Reshaping a minibinder against a peroxiredoxin family protein

The target was a peroxiredoxin family protein from an Armatimonadota bacterium. The site spanned several loops, parts of neighboring helices and the C-terminal tail.

Target sequence: MAALEPGSKAPDFALTATDGSTYRLSDLVKNGPVVLFFYKRECPVCQMAAPFMQKFEDAYSGSGFSILGIAQNEKEETIAFAREHGITFPVLLDSNGYKVSKAYGLTAVPTTFLVDSSGTIRHTVVSWSRPGLNAVSEAVAQLTQKPVVPISVEGDGAPDFRPG

Starting minibinder, 85 residues: QFYYEFFENFSEEDLEEFEENMEEWFEVAREEYSPEEAEELLRQYLFNFLWNKFVFRGEMDPKELDEFYEEEFEEFLELYREENQ

Backbone model:
């Protein structure tokens, strides 16, 4: 099994967020690019990555862009993790059978996808990768016509790469 | 060098990946964490690795992994302690 590669059609899904609202990928991409951040609270690399992923929300929200967490934990654990790590973007629950995680071919968490408005995966970043996530941010900036904001820079305490 | 029964169903590639990750986990635990925090970090790394290998492949549900993990983590931790005398 391998994470879906750039150029693949992003599998559609509908999942419930921690606040009870429902999100459907095919509806969101009509408004703009979507970043999907797959994670689990027990993953140390996910714990490190979470505050960096918030930079997507801070930099690019408001232009049709969305970032969604796809969490593999139950609701209450997911709410607690978001509070602990400063996540304010919507987090959806994939804990009942991990169907979306499996459809996307996950081999590790964290895994990040960028889906463009055509529903095509533009980027896949398996594990933590500074150059990978910064490339996603550059693509989002271009697609939203906003200034680019690096997700991670040398000297910020994160490594260039760390397997999840 | 790791006790076998825990990994009986791993492929050669899975075992090699585990050993490479374990070396990095032990280094991070020694160099970046206090002794009080290092063992909890290793618990989280091992749990996450097993989750990726068994839960994503549909071979084990999360509750089954919790039970399996708790029986095996003590042996894994002893390996870390022996290497860091």
């Amino acid at each position: 099994m391998a994470a879906l590669e750039p150029g693949s059609k992003a599998p559609d899904f509908a999942l419930t967020a921690t606040d009870g609202s429902t999100y459907r990928l095919s509806d969101l991409v009509k408004n703009g690019p979507v970043v999907l951040f797959f994670y689990k609270r027990e993953c140390p690399v996910c714990q490190m990555a979470a505050p960096f992923m918030q930079k997507f929300e801070d930099a690019y929200s408001g232009s049709g862009f969305s970032i969604l967490g796809i969490a593999q934990n139950e609701k209450e654990e997911t709410i607690a993790f978001a509070r602990e790590h400063g996540i304010t973007f919507p987090v959806l629950l994939d804990s009942n059978g991990y169907k979306v995680s499996k459809a996307y071919g996950l081999t590790a968490v964290p895994t990040t996808f960028l889906v463009d408005s055509s529903g095509t995966i533009r980027h896949t970043v398996v594990s933590w990768s500074r150059p990978g996530l910064n490339a996603v941010s550059e693509a989002v900036a271009q697609l939203t016509q906003k200034p680019v904001v690096p997700i991670s820079v040398e000297g910020d305490g994160a490594p260039d790469f760390r397997p999840g | 060098q790791f006790y076998y029964e825990f990994f009986e169903n791993f492929s050669e590639e899975d075992l090699e990946e585990f050993e490479e990750n374990m070396e990095e986990w032990f280094e991070v635990a020694r160099e970046e964490y206090s002794p009080e925090e290092a063992e909890e970090l290793l618990r989280q790394y091992l749990f996450n690795f097993l989750w990726n290998k068994f839960v994503f492949r549909g071979e084990m549900d999360p509750k089954e992994l919790d039970e399996f993990y708790e029986e095996e983590f003590e042996e894994f931790l002893e390996l870390y302690r022996e290497e860091n005398q």

The binder's third helix lay across target Lys40, Pro44 and Tyr98, while its second helix met the target's tail at Arg162 and Pro163. Nothing was measured: every structure and every effect on binding was predicted by a model. Each round applied mutations to the best binder so far, called the working design.

Round 1 tried Q44I+W51Q. Binder Gln44 had packed against target Pro44 and hydrogen-bonded to Gln47, while binder Trp51 lay against target Lys40 and Tyr98 and hydrogen-bonded to Gln72. The modelled interface was plausibly less stable, so the starting design stayed. No reliable pose emerged, but losing an aromatic ring and a polar contact together may have been costly.

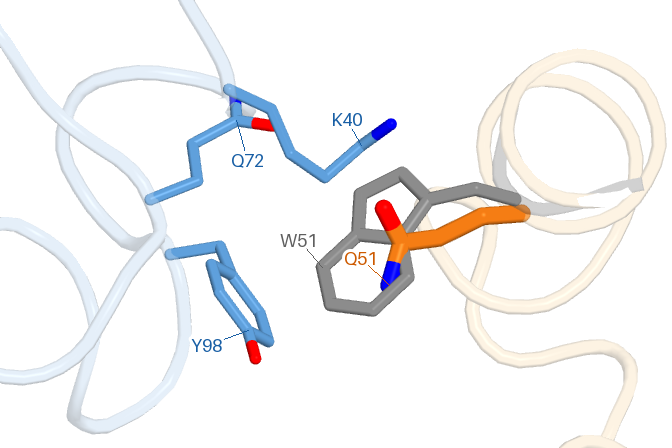
W51Q laid onto the earlier pose near target Lys40, Gln72 and Tyr98, with the old side chain gray, the new one orange and target residues blue. Each close-up shows one of several predicted models, with close polar atoms joined by dashes; the text follows the consensus of the predictions, so the two can differ.

Round 2 tried S11T+W51F+F56L. Binder Ser11 had no steady contact, Trp51 sat as before, and Phe56 touched target Gln72 and Leu106 through Val109. Predicted affinity went up, and this became the working design. Phe51 kept target Lys40 and Tyr98 without the hydrogen bond, Leu56 met Tyr98 too, and binder Trp25 gained target Pro44, Val45 and Arg162. Smaller hydrophobic side chains may have let the helices settle better, though no mutation was isolated.

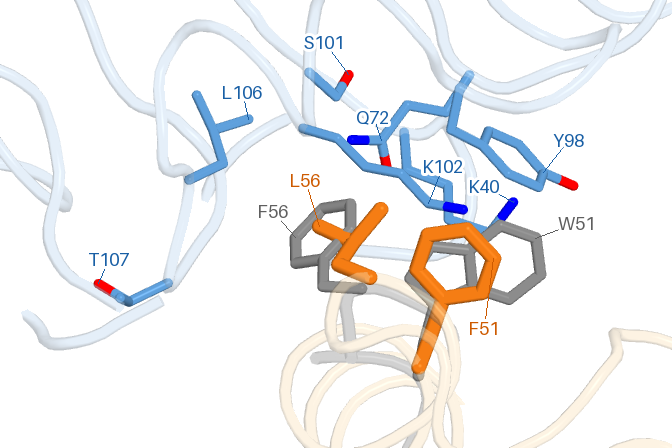
W51F+F56L near target Lys40, Gln72, Tyr98 and Leu106.

Round 3 tried V28L+Y45F. Binder Val28 had rested on target Arg162, and binder Tyr45 grazed target Pro44. Affinity was predicted to fall sharply, and the pair was dropped. The variant could not be placed reliably, so crowding by the larger leucine remained a guess.

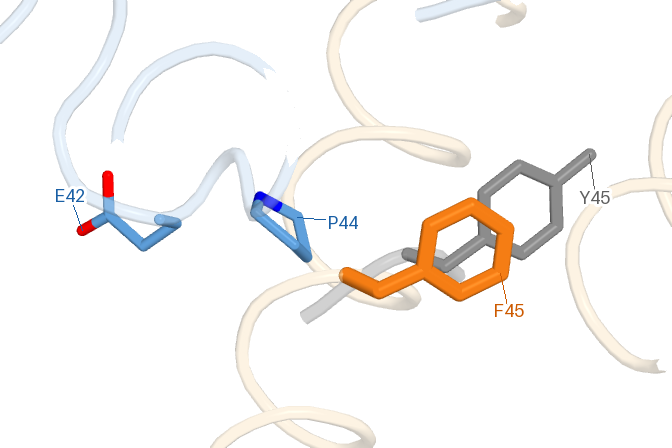
Y45F near target Glu42 and Pro44.

Round 4 tried Y45F+N48H. Binder Tyr45 had brushed target Pro44, and binder Asn48 sat against target Cys43. The computed association was strongly disfavored relative to the working design. There was no dependable pose, but a histidine ring may have been too bulky beside the cysteine.

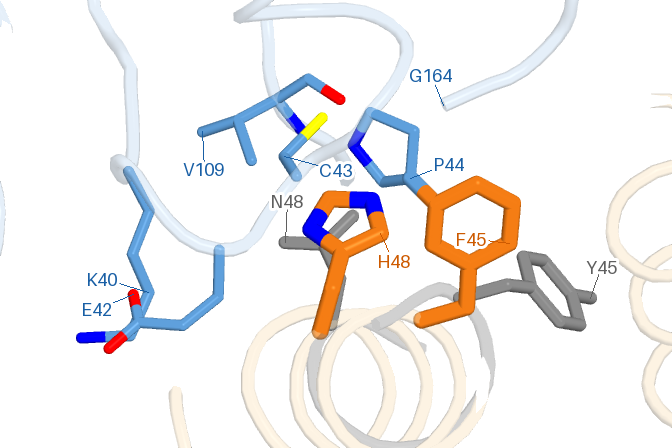
Y45F+N48H near target Glu42, Cys43 and Pro44.

Round 5 tried L41K+K53R. Binder Leu41 had leaned on target Pro44, and binder Lys53 only just reached target Thr107. The variant won on predicted affinity and was carried forward. Lys41 kept the proline contact and hydrogen-bonded to target Gln47, whereas Arg53 made no steady contact. Binder Tyr45 replaced Trp25 on target Pro44 and Val45. Lysine plausibly suited its spot by offering both a hydrocarbon stem and a polar tip.

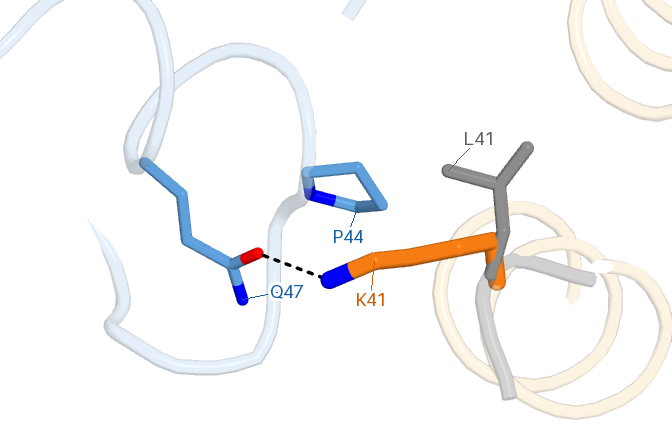
L41K near target Pro44 and Gln47.

Round 6 tried N21E+N52Y. Binder Asn21 had touched target Pro163, and binder Asn52 lay against target Thr107 and Ala108. All told, the variant was predicted to bind much more weakly. No trustworthy pose resulted; tyrosine may not have fitted against the loop, though the new charge could also have mattered.

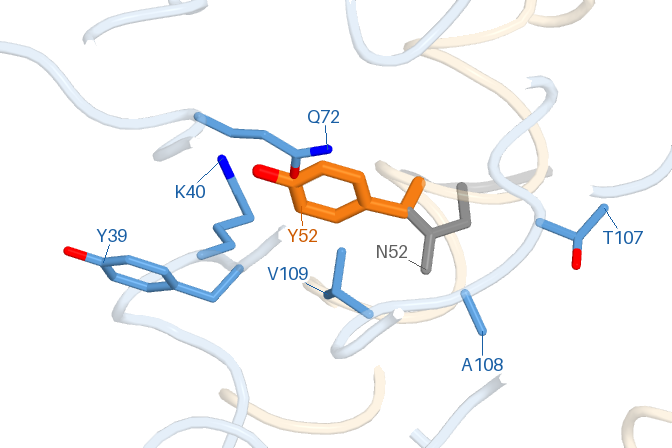
N52Y laid onto the earlier pose near target Gln72, Thr107, Ala108 and Val109.

Round 7 tried K41I+Y45F. Binder Lys41 had engaged target Pro44 and Gln47, and binder Tyr45 covered target Pro44 and Val45. The modelled interface was plausibly as stable as before, and the working design stayed. Both new residues kept only the proline, suggesting that hydrophobic packing there sufficed. The tie also cast suspicion on V28L and N48H, the earlier partners of Y45F.

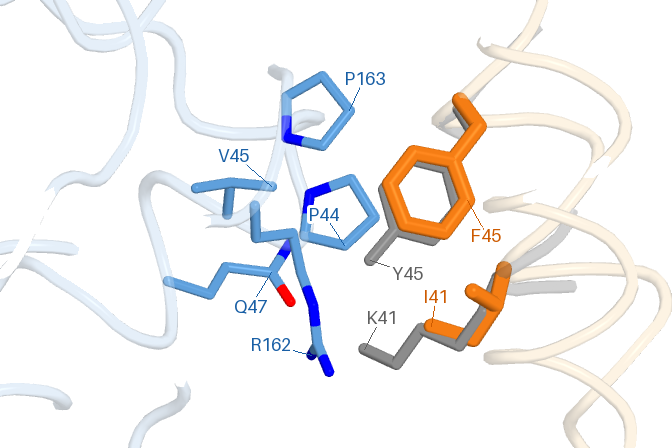
K41I+Y45F near target Pro44, Val45 and Gln47.

Round 8 tried F47D+N48D. Binder Phe47 had skimmed target Lys40, and binder Asn48 touched target Cys43. Predicted affinity went down. Asp47 nevertheless formed a salt bridge with target Lys40, and Asp48 kept the cysteine contact. Stripping water from two carboxylates near target Glu42 may have cost more than the bridge returned.

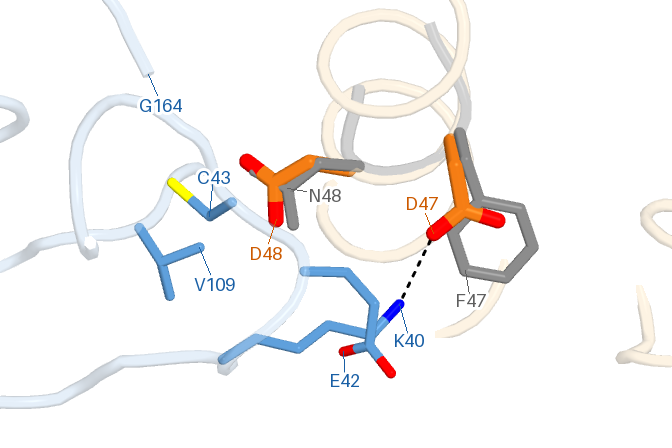
F47D+N48D near target Lys40, Glu42 and Cys43.

Round 9 tried E32D+F51E. Binder Glu32 had formed a salt bridge with target Arg162, and binder Phe51 packed against target Lys40 and Tyr98. Affinity was expected to fall steeply. No clear pose emerged, but the pair shortened a charged arm and replaced a packing ring with a charge, either of which could have hurt.

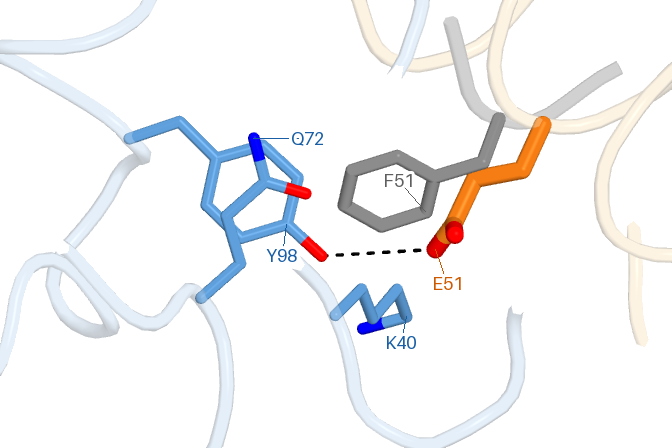
F51E near target Lys40, Gln72 and Tyr98.

Round 10 tried F51W+R53K, restoring two starting residues. Binder Phe51 had touched target Lys40 and Tyr98, while binder Arg53 had no steady partner. The computed association was disfavored relative to the working design. Trp51 regained its hydrogen bond to target Gln72 and Lys53 stayed unengaged, but binder Val55 lost target Tyr98. The larger ring may have disturbed neighboring packing.

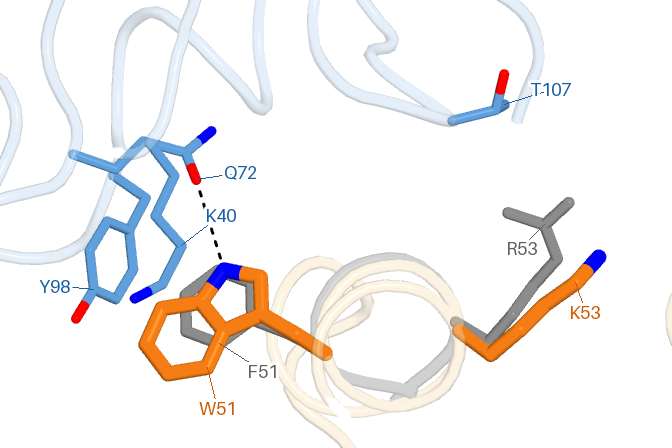
F51W+R53K near target Lys40, Gln72, Tyr98 and Thr107.

Round 11 tried Q44M+F47K. Binder Gln44 had touched target Glu42 and Pro44 and hydrogen-bonded to Gln47, while binder Phe47 grazed target Lys40. The variant lost on predicted affinity. Met44 kept the packing without the bond, Lys47 scarcely reached target Glu42, and binder Tyr45 lost target Val45. As in round 1, the missing amide was a possible cause.

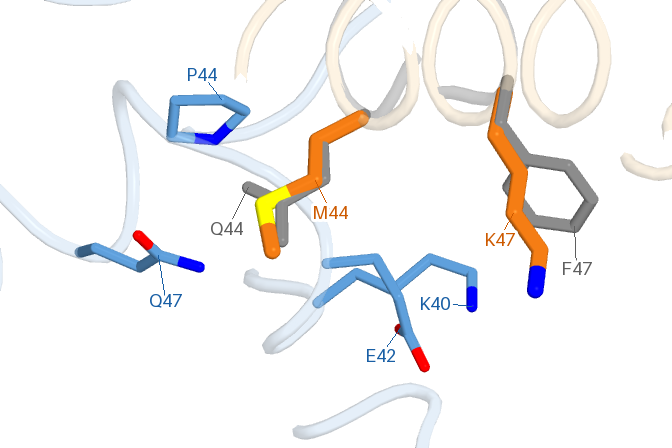
Q44M+F47K near target Lys40, Glu42, Pro44 and Gln47.

Round 12 tried N48T+P62E. Binder Asn48 had rested on target Cys43, and binder Pro62 on target Tyr98. All told, the variant was predicted to bind more strongly, and it became the working design. Thr48 packed against target Lys40, Glu42 and Cys43, Glu62 hydrogen-bonded to target Tyr98, and binder Trp25 regained its contacts, although a few others lapsed. Compact packing and the new polar bond could both have contributed.

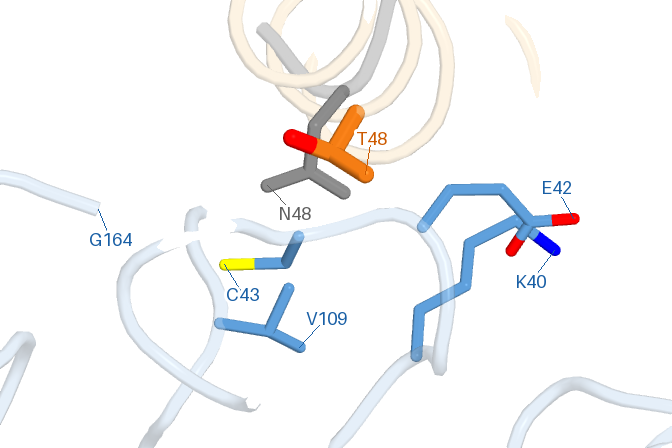
N48T near target Lys40, Glu42 and Cys43.

Round 13 tried E24D+L56F. Binder Glu24 had lain against target Pro163, and binder Leu56 against target Tyr98. The modelled interface was plausibly far less stable. Phe56 added target Gln72, Ser101 and Leu106, but Asp24 hardly reached the proline and binder Trp25 lost its contacts. Extra bulk at one end of the interface may have loosened the other.

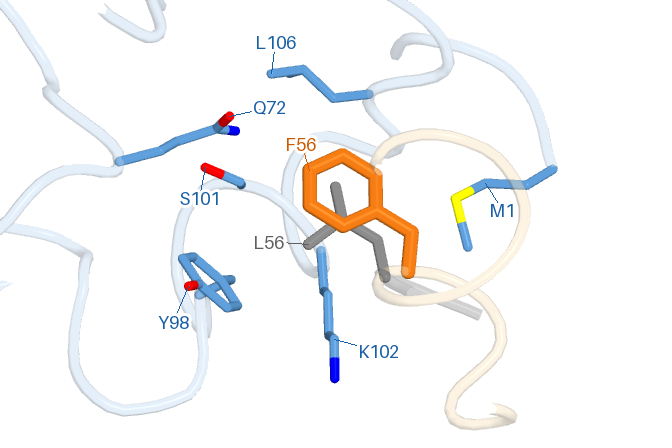
L56F near target Gln72, Tyr98, Ser101 and Leu106.

Round 14 tried F7K+N52S. Binder Phe7 had no steady contact, while binder Asn52 hydrogen-bonded to target Gln72 and touched Ala108 and Val109. Predicted affinity held about steady, and the working design stayed. Lys7 found no partner, Ser52 only brushed the target loop, and binder Trp25 disengaged. New packing by binder Tyr45 and Val55 may have compensated.

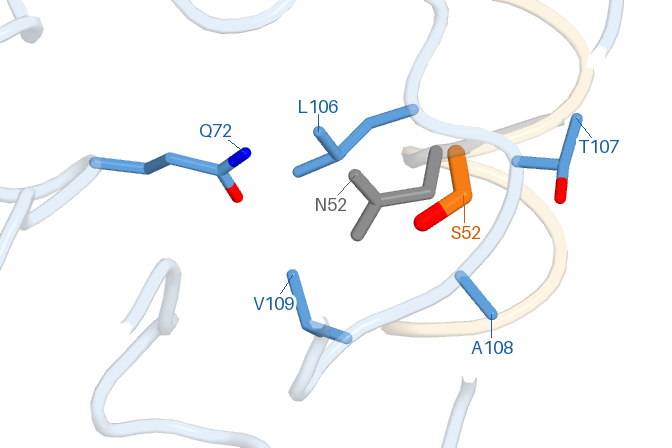
N52S near target Gln72 and Leu106 through Val109.

Round 15 tried N52S+L56Q. Binder Asn52 had held target Gln72, Ala108 and Val109, and binder Leu56 touched target Tyr98. Affinity was predicted to fall a long way. No reliable pose was found, but because serine had been tolerated in round 14, the polar glutamine beside the target's tyrosine was the likelier cause.

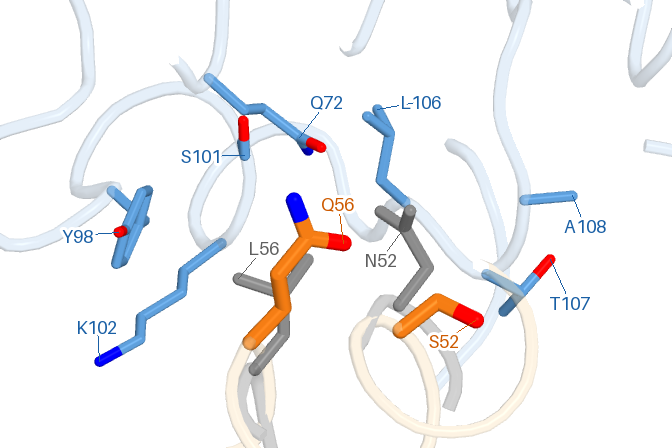
N52S+L56Q laid onto the earlier pose near target Gln72, Tyr98 and Leu106.

Round 16 tried Y45Q+F51Y. Binder Tyr45 had touched target Pro44 and hydrogen-bonded to the Gly164 backbone, while binder Phe51 met target Lys40, Gln72 and Tyr98. The computed association was on par with the working design, which stayed. Gln45 kept the proline, and Tyr51 kept the ring's contacts while hydrogen-bonding to target Gln72. Binder Asn52 gained bonds to the target backbone, perhaps offset by packing lost at binder Glu24 and Trp25.

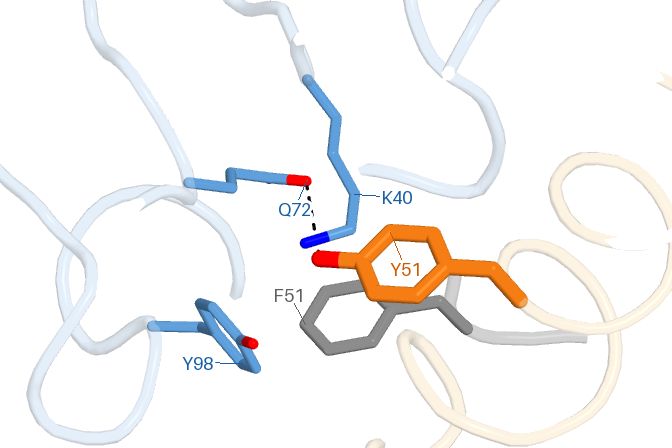
F51Y near target Lys40, Gln72 and Tyr98.

Round 17 tried F68K+E82K in the binder's fourth helix, where neither residue had steadily touched the target. The variant won on predicted affinity and was kept. Neither lysine made steady contact, and a little packing was lost elsewhere, so the contacts did not explain the gain.

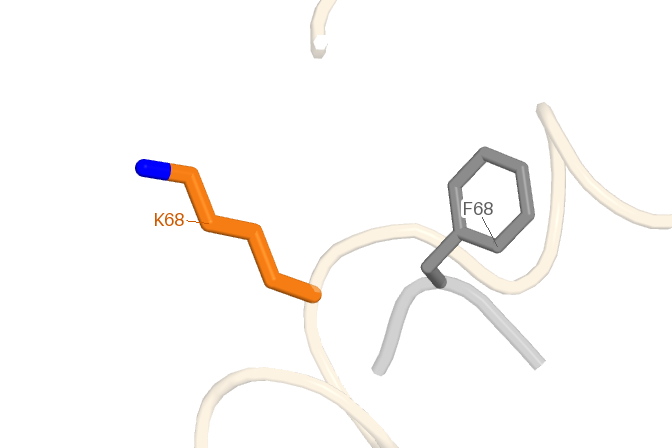
F68K, with no target residue close enough to be drawn.

The best design carried S11T+L41K+N48T+W51F+K53R+F56L+P62E+F68K+E82K. Its interface was modelled with confidence, and it was predicted to bind far better than the start.

Final sequence: QFYYEFFENFTEEDLEEFEENMEEWFEVAREEYSPEEAEEKLRQYLFTFLFNRFVLRGEMDEKELDEKYEEEFEEFLELYRKENQ

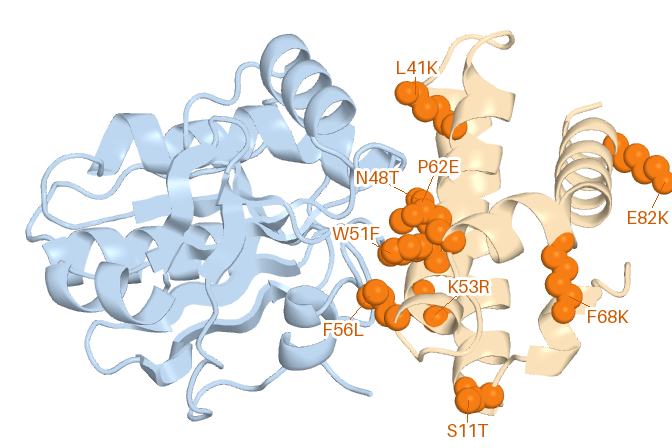
The final complex, with the target pale blue, the binder pale orange and side chains that differ from the start as orange spheres.

Although mutations always came in groups, the predictions favored a recognizable third helix. Around target Tyr98, they preferred moderate hydrophobic bulk: phenylalanine or tyrosine at binder position 51 and leucine at 56, supported by Val55 and a hydrogen-bonding Glu62 from the fourth helix. Compact, neutral residues suited binder positions 48 and 52, with threonine against target Cys43 and asparagine or serine by target Ala108. Around target Pro44 and Gln47, binder Gln44 was favored, while positions 41 and 45 tolerated alternatives that still packed against the proline. Binder Trp25, Val28 and Glu32 held the target's tail at Arg162.

The predictions disfavored variants with rings at binder positions 48 or 52, acids at 47 and 48, nonaromatic polar residues at 51 or 56, or a return to the larger rings at those two positions. An added salt bridge or hydrogen bond did not by itself ensure better predicted binding.